Design review of a minibinder against an HPt domain-containing protein

The target was an HPt domain-containing protein from Bacteroidota.

Target sequence: MGYRYLNADWVAMMSQDDRELLQDLYNLFSEQCGRLTEFLAQIPKTPPIDSQAANALADLLHKTRGSASSLGIQHIPDAMRALEAEVRSGAAWDSVVSTLHALHSQLNEALGEFRNYIEAQAGR

Starting binder sequence: MSLEKIIEFYEQLQKAAFEKYEKNPKVTEEKLENMLDDAYSVFEELVKKWEEEEKRKNGGGASN

Folding the sequences together gives this model.
């Protein structure tokens, strides 16, 4: 029984089954995914964003990628790095939003896998 | 979670990144740097959450 994104062997090695650490990592990753949800809900679809909004998105992508990569989530971090670079270079906003929706969906799936991992460790 | 545990986790992420770099020729120096940057990013976020929790425990208000 394998995960699509989560590398369970990596998580086990890095966490050493420390439940509090796992829960804190889950809470952090969940919060970061939630910030992406709020960003997508608040942005206009059409007009270019100002540089402040673009920088905020790039920073959020950076932080979320760091957490995902450190948790052993596969594939998504490479795509996030590419999107972060596109945002910082001023890529067309409609392309950025389309890619971000796809990544956000994948991140939520990975978050669910991590929750399932934690619940399996707790014996629930 | 204690600050000591957060630091220990960060050190283990660093150790794992260097071990991958040493053992796997496909891991370039650039990929090593990316893994270290990712480890530092999650460390910073965990420390921030720890600081917020410590502030809440110690006072939780602007008056304190």
């Amino acid at each position: 029984m394998g995960y699509r994104y989560l590398n369970a062997d990596w998580v086990a090695m890095m966490s050493q089954d420390d439940r509090e650490l796992l829960q804190d990592l889950y809470n952090l990753f969940s919060e970061q995914c939630g910030r992406l949800t709020e960003f997508l809900a608040q942005i206009p679809k059409t007009p270019p964003i100002d540089s402040q909004a673009a920088n905020a998105l790039a920073d959020l992508l950076h932080k979320t990628r760091g957490s995902a990569s450190s948790l052993g989530i596969q594939h998504i971090p490479d795509a996030m790095r590419a999107l972060e670079a596109e945002v910082r270079s001023g890529a067309a906003w409609d392309s950025v939003v389309s890619t971000l929706h796809a990544l956000h969906s994948q991140l939520n799936e990975a978050l669910g896998e991590f929750r399932n991992y934690i619940e399996a460790q707790a014996g629930r | 979670m204690s600050l000591e545990k957060i630091i220990e986790f960060y050190e283990q992420l660093q150790k794992a990144a260097f071990e991958k770099y040493e053992k796997n020729p496909k891991v370039t120096e650039e990929k090593l740097e990316n893994m270290l940057d990712d480890a530092y990013s999650v460390f910073e976020e965990l420390v921030k959450k720890w600081e917020e929790e410590e502030k809440r425990k110690n006072g939780g208000g602007a008056s304190n």

All structures and binding effects described here were computed, and none was measured.

1. D38->S was predicted to impair binding severely relative to the starting design, the first template. On binder helix 2, D38 had formed a salt bridge with target R65 and a hydrogen bond with target S69. Serine still hydrogen-bonded to R65 but lost S69, and binder N34 lost its hydrogen bond to target R81. A short, neutral side chain was probably a poor substitute for a carboxylate beside these arginines.

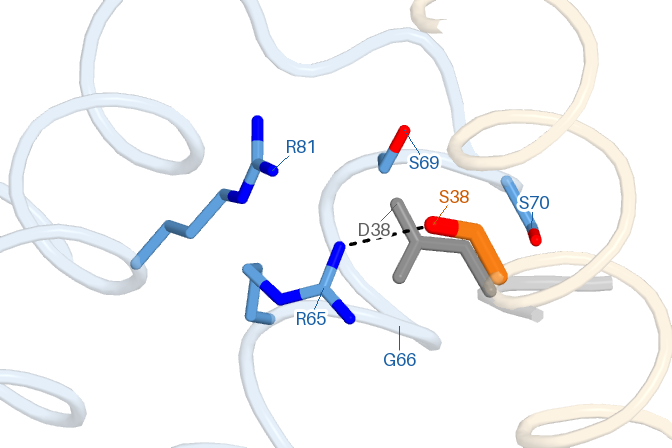
D38->S near target R65, S69, S70 and R81, with the old side chain gray, the new one orange and target residues blue. The close-ups each come from a single predicted structure, whose polar contacts are dashed; the text goes by what most predictions agree on, which may be fewer bonds.

2. The mutant K5->D was far inferior by the score. K5, on binder helix 1, had made a salt bridge with D18 in a target loop. The mutant could not be docked with confidence, so its contacts were unknown, but replacing an attraction with two facing negative charges was a plausible cause.

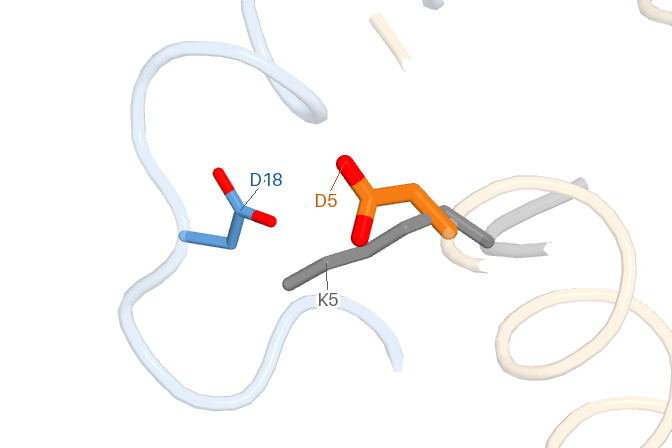
K5->D beside target D18.

3. F9->L was expected to reduce affinity. The ring of F9, on helix 1, had rested against a hydrophobic patch formed by target M14, L21 and L25. Leucine kept M14 and L25 but no longer reached L21, suggesting that greasy character was not enough without the size to span the patch. The template kept F9.

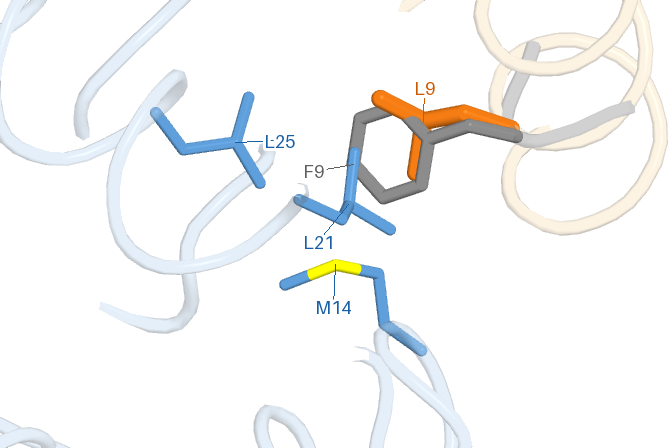
F9->L with target M14, L21 and L25.

4. With E45->S, predicted binding was essentially unchanged, and the mutation was not adopted. E45, on helix 2, had touched target L28 and formed a salt bridge with target K63. Serine retained only L28. Binder K48 also ceased to lie near the like charge of K63, so relief of that repulsion may have offset the lost bridge, or the bridge may have been worth little.

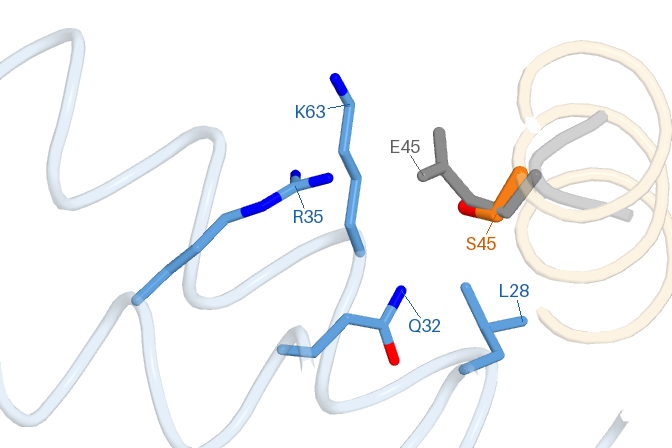
E45->S among target L28, Q32, R35 and K63.

5. F9->N was computed to be highly unfavorable. Of the three target residues under the phenylalanine, asparagine touched only L21. Helix 2 loosened too, with binder V42, E45 and K49 each losing a packing contact. The penalty exceeded that of leucine, as would fit a side chain both too small and too polar for the patch.

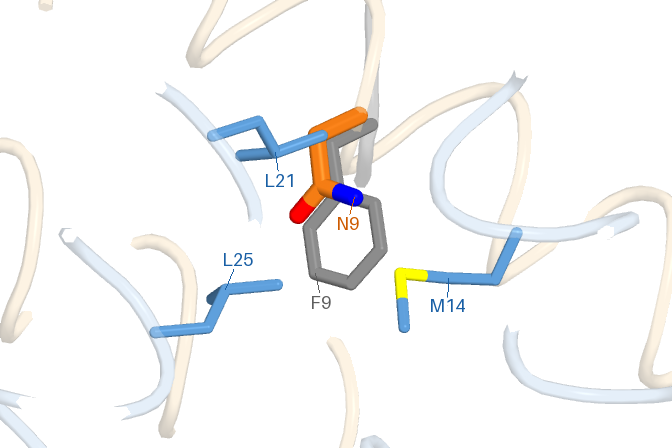
F9->N with target M14, L21 and L25.

6. F9->Y was predicted to improve binding, and this mutant became the template. Tyrosine preserved the packing on target M14, L21 and L25, added contacts with target S15 and S70, and hydrogen-bonded to both the side chain and backbone of S70. Binder D38 gave up its backbone hydrogen bond to that serine. The ring apparently filled the patch while its hydroxyl found a polar partner at the edge.

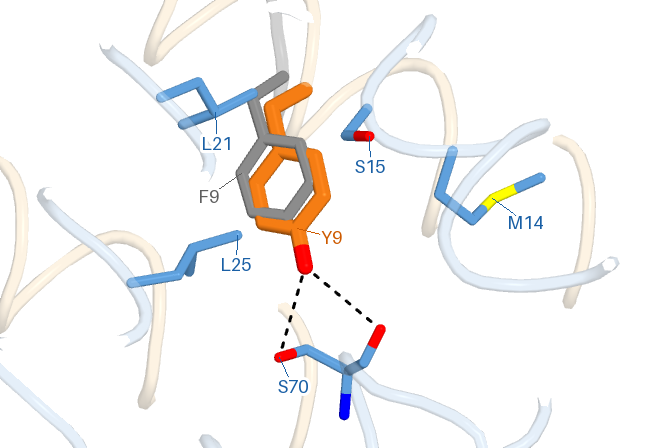
F9->Y amid target M14, S15, L21, L25 and S70.

7. M1->L + D37->W was expected to reduce affinity sharply. At the binder's N terminus, M1 had lain against target E20, L21 and D24, with a backbone hydrogen bond to E20. On helix 2, D37 had formed a salt bridge with target R65. Tryptophan removed that charge and added bulk, but no reliable complex emerged, and the two mutations could not be judged separately.

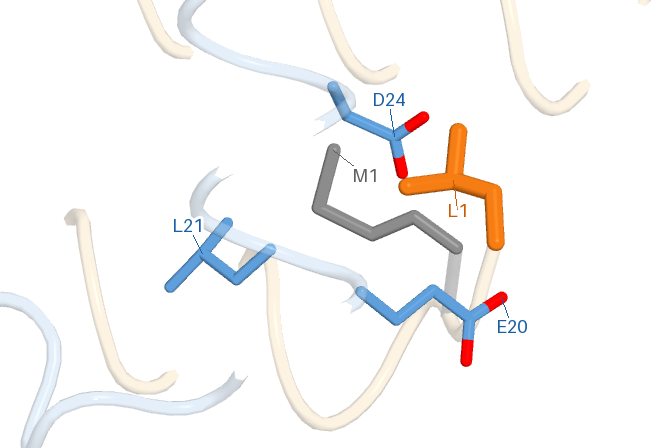
M1->L near target E20, L21 and D24.

8. L13->K + L46->E was predicted to diminish binding greatly. L13, on helix 1, had packed against target W10, M14 and S70, and L46, on helix 2, against target L25 and L28. The mutant's placement was uncertain. Both mutations put charges on largely nonpolar contact surfaces, where shedding water is costly, so either or both could have been responsible.

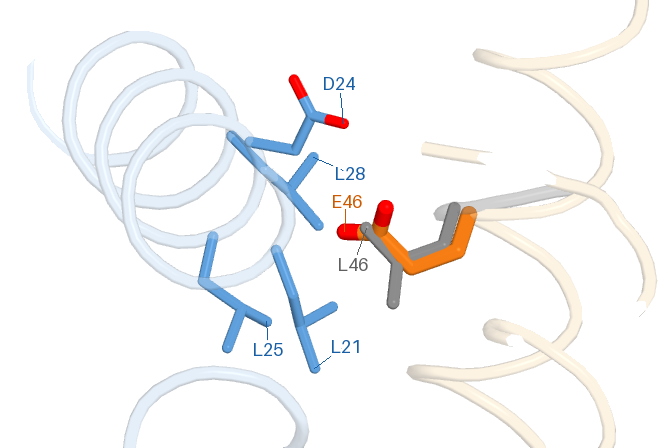
L46->E near target L21, D24, L25 and L28, with the mutant laid onto the template's pose.

9. K5->S scored about level with the template, which kept its lysine. The salt bridge and packing with target D18 gave way to a hydrogen bond with the same residue, while binder M1 and N34 each lost a contact. Considered alongside the aspartate mutant, this suggested that position 5 could do without a positive charge but tolerated a negative one poorly.

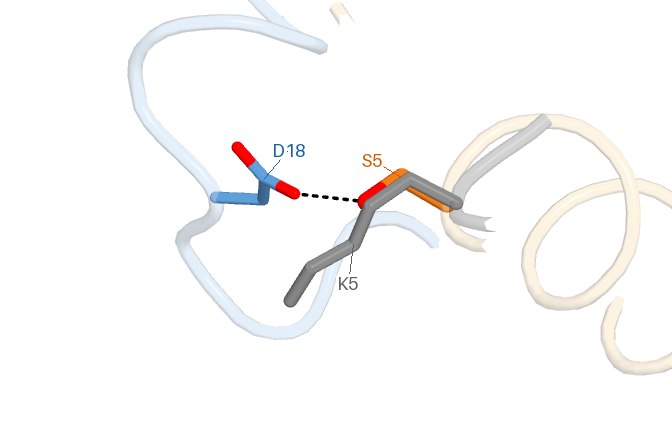
K5->S beside target D18.

10. Q12->R was expected to enhance affinity and was carried into the template. From helix 1, glutamine had only grazed target M14 and Q16. Arginine packed against both and donated a hydrogen bond to the backbone of M14. It formed no salt bridge, so the benefit probably came from its reach and its hydrogen-bonding tip.

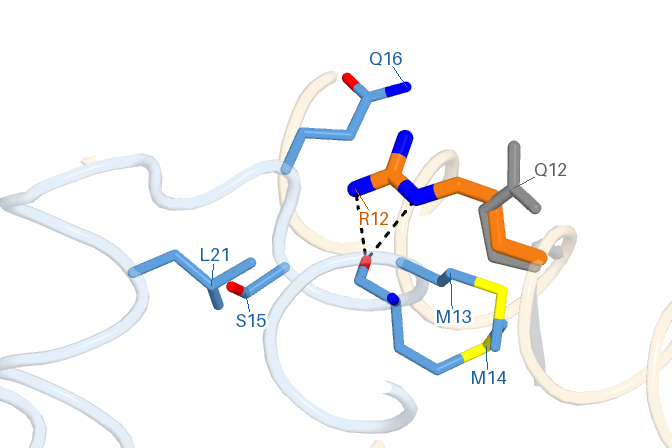
Q12->R alongside target M13, M14, S15 and Q16.

11. The mutant R12->M + D37->Y was computed to be strongly unfavorable. Methionine still touched target M14 but lost the backbone hydrogen bond and the contact with target Q16. Tyrosine lay against target H62, in place of the aspartate's salt bridges to target R65 and R81. Binder Y9 also shifted its hydrogen bond to the backbone of target S70. With polar interactions lost on both helices, neither mutation could be singled out.

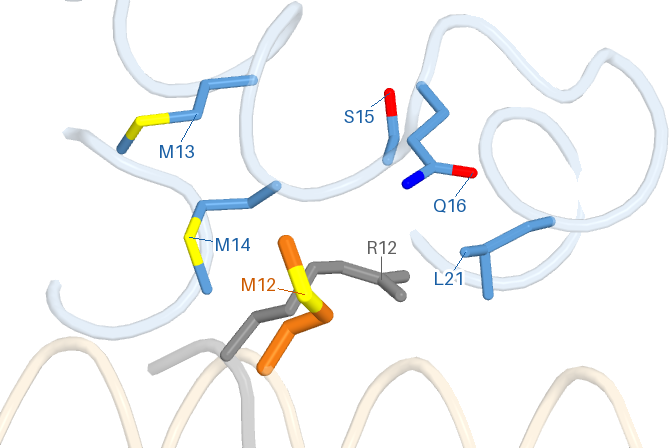
R12->M alongside target M13, M14, S15 and Q16.

12. For Y9->N, the prediction was a large impairment of binding. Tyrosine had covered target M14, S15, L21 and L25 and hydrogen-bonded to target S70, whereas asparagine again touched only L21. New hydrogen bonds from binder R12 and D38 did not make up the difference. Asparagine had now fared badly in two templates, strengthening the case for an aromatic ring here.

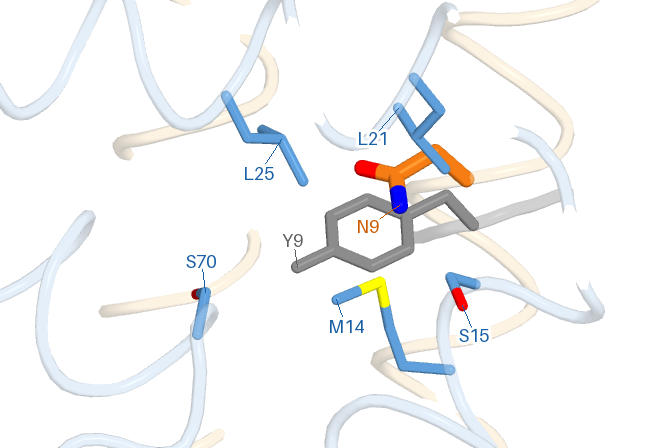
Y9->N amid target M14, S15, L21, L25 and S70.

13. M1->W + K5->N ranked far below the template by the score. Tryptophan kept the methionine's contacts with target E20 and D24 and gained a backbone hydrogen bond to E20, but lost target L21. Asparagine replaced the salt bridge to target D18 with a hydrogen bond. Serine had made a similar exchange harmlessly, which cast some suspicion on the tryptophan, although neither mutation was tested alone.

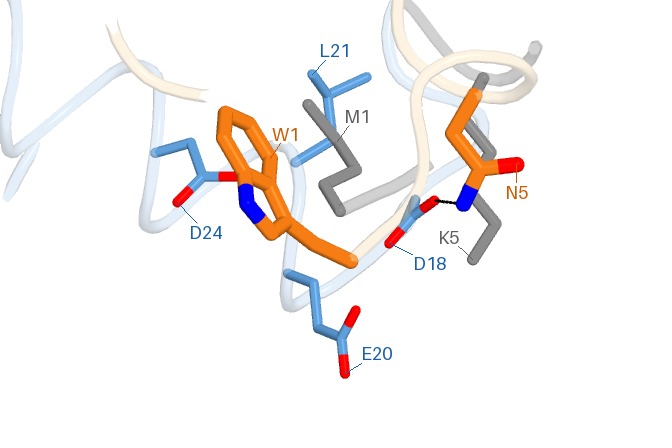
M1->W + K5->N with target D18, E20, L21 and D24.

14. A steep drop in affinity was expected for K5->M + R12->M. K5 had paired with target D18, and R12 had hydrogen-bonded to the backbone of target M14. Methionine is long and flexible but can supply neither interaction. No dependable binding mode was found, so the loss of both polar links from helix 1 remained only a likely explanation.

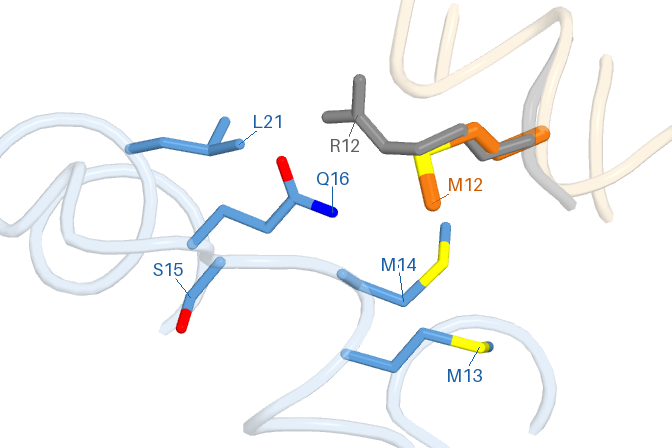
R12->M near target M13, M14, S15 and Q16.

15. L13->W was predicted to diminish binding substantially. Tryptophan kept the leucine's contacts with target M14 and S70 and added target W10 and S69. However, binder Y9 lost its hydrogen bond to S70 and its contact with target S15, and binder A16 came away from M14. The indole seemed to gain its contacts by displacing its neighbors, and the template kept leucine.

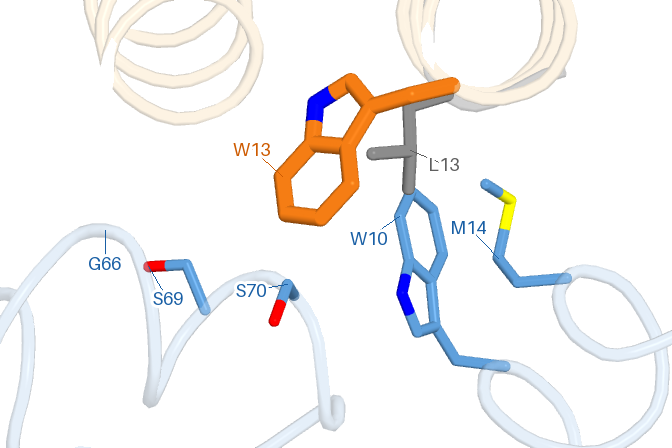
L13->W among target W10, M14, S69 and S70.

16. D37->I made little difference to predicted binding and was not retained. Isoleucine gave up the salt bridges to target R65 and R81 and only brushed target H62, while binder N34 lost a backbone hydrogen bond to R81. The charge at 37 thus appeared dispensable, unlike that at 38. Its removal alone was therefore unlikely to explain the earlier double mutants with aromatic residues at 37.

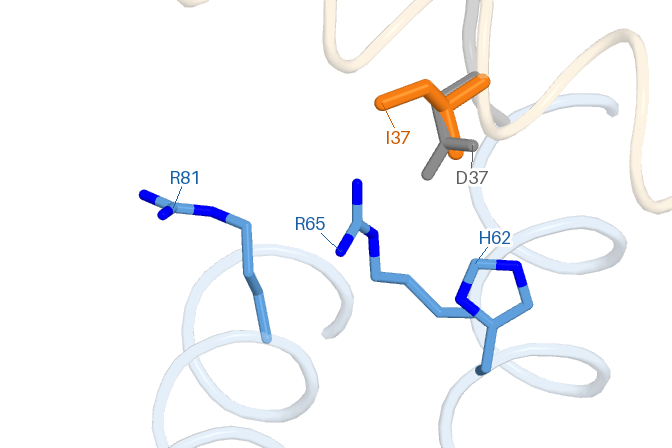
D37->I near target H62, R65 and R81.

17. E8->K + V42->I was predicted to boost binding, and both mutations entered the template. On helix 2, valine had touched only target S70, whereas isoleucine, one carbon larger, also reached target L28, S67 and L71. Position 8, on helix 1, made no lasting target contact before or after. Binder K5 gained a salt bridge to target E20, and binder M1 lost some packing. Better filling at 42 was the most visible explanation, but the charge reversal at 8 could also have helped near the target's acidic residues.

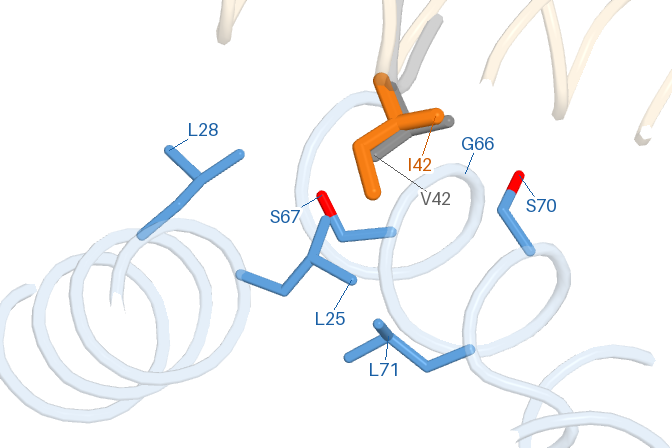
V42->I among target L25, L28, S67, S70 and L71.

18. K20->R + A39->L was computed to be very unfavorable. On helix 1, arginine lay against target W10 just as lysine had. On helix 2, leucine pressed on target S70, which alanine had scarcely reached. Farther away, binder K5 lost target D18, binder R12 paired with it instead, and binder Y9 hydrogen-bonded to target D24. This rearrangement suggested a shifted binder, perhaps from crowding at 39, though the mutations were not separated.

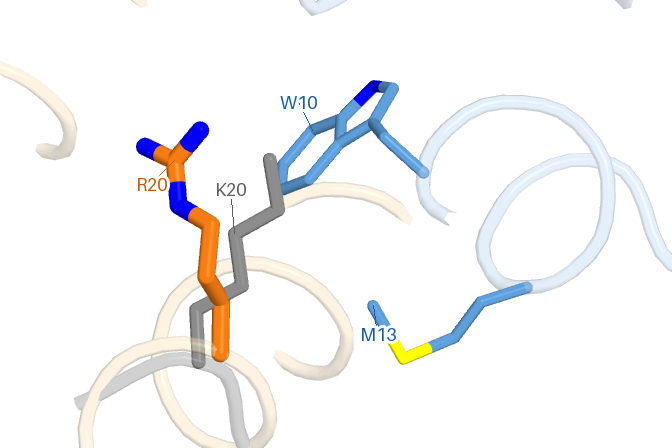
K20->R near target W10 and M13, with the old binder laid onto the new pose.

19. R12->Q + K48->E was expected to reduce affinity. Glutamine kept a contact with target M14 but lost the hydrogen bond to its backbone and the packing on target Q16. Glutamate at 48, on helix 2, removed the like-charge pairing with target K63 without forming any stable contact. The result agreed with the earlier advantage of arginine over glutamine at 12, leaving the separate effect of K48->E unknown.

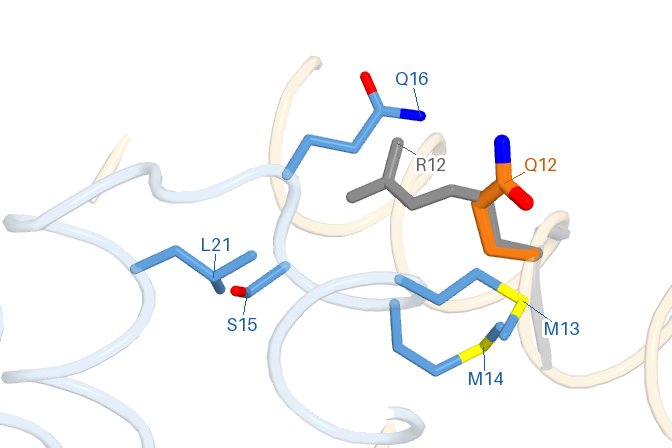
R12->Q alongside target M13, M14, S15 and Q16.

The best design was mutant 17, which carried E8->K + F9->Y + Q12->R + V42->I. It was far superior to the starting design by the score, and its interface was predicted with confidence.

Final binder sequence: MSLEKIIKYYERLQKAAFEKYEKNPKVTEEKLENMLDDAYSIFEELVKKWEEEEKRKNGGGASN

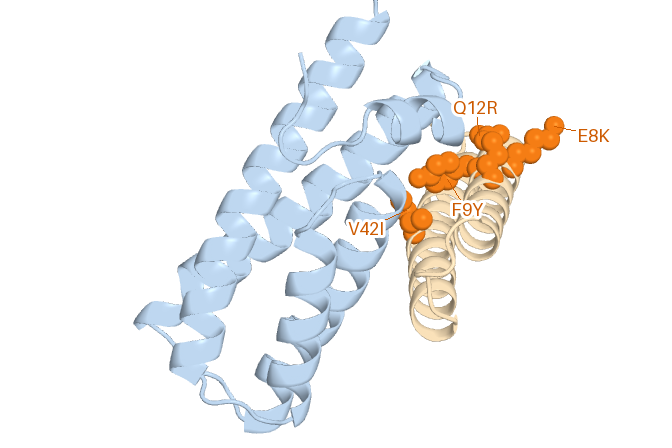
The final complex, with the target pale blue, the binder pale orange and side chains that differ from the start as orange spheres.

On helix 1, the predictions favored an aromatic residue at binder position 9, best a tyrosine that covered target M14, L21 and L25 and hydrogen-bonded to target S70. They favored arginine at 12, reaching the backbone of target M14, and leucine over tryptophan at 13. Position 5 accepted lysine or serine opposite target D18.

On helix 2, they favored aspartate at 38, facing target R65, S69 and R81. Isoleucine at 42 filled the space by target L28 and L71, though its gain was seen only together with K8, and leucine at 46 covered target L25 and L28. The salt bridges from binder D37 and E45 could each be removed with little predicted cost, making these reasonable places to vary.

The predictions argued against smaller side chains at 9, an acid at 5, serine at 38 and great bulk at 13. On the weaker evidence of double mutants, they also discouraged charges at 13 and 46, methionine at 12, replacing M1, aromatic residues at 37, and enlarging 20 and 39 together.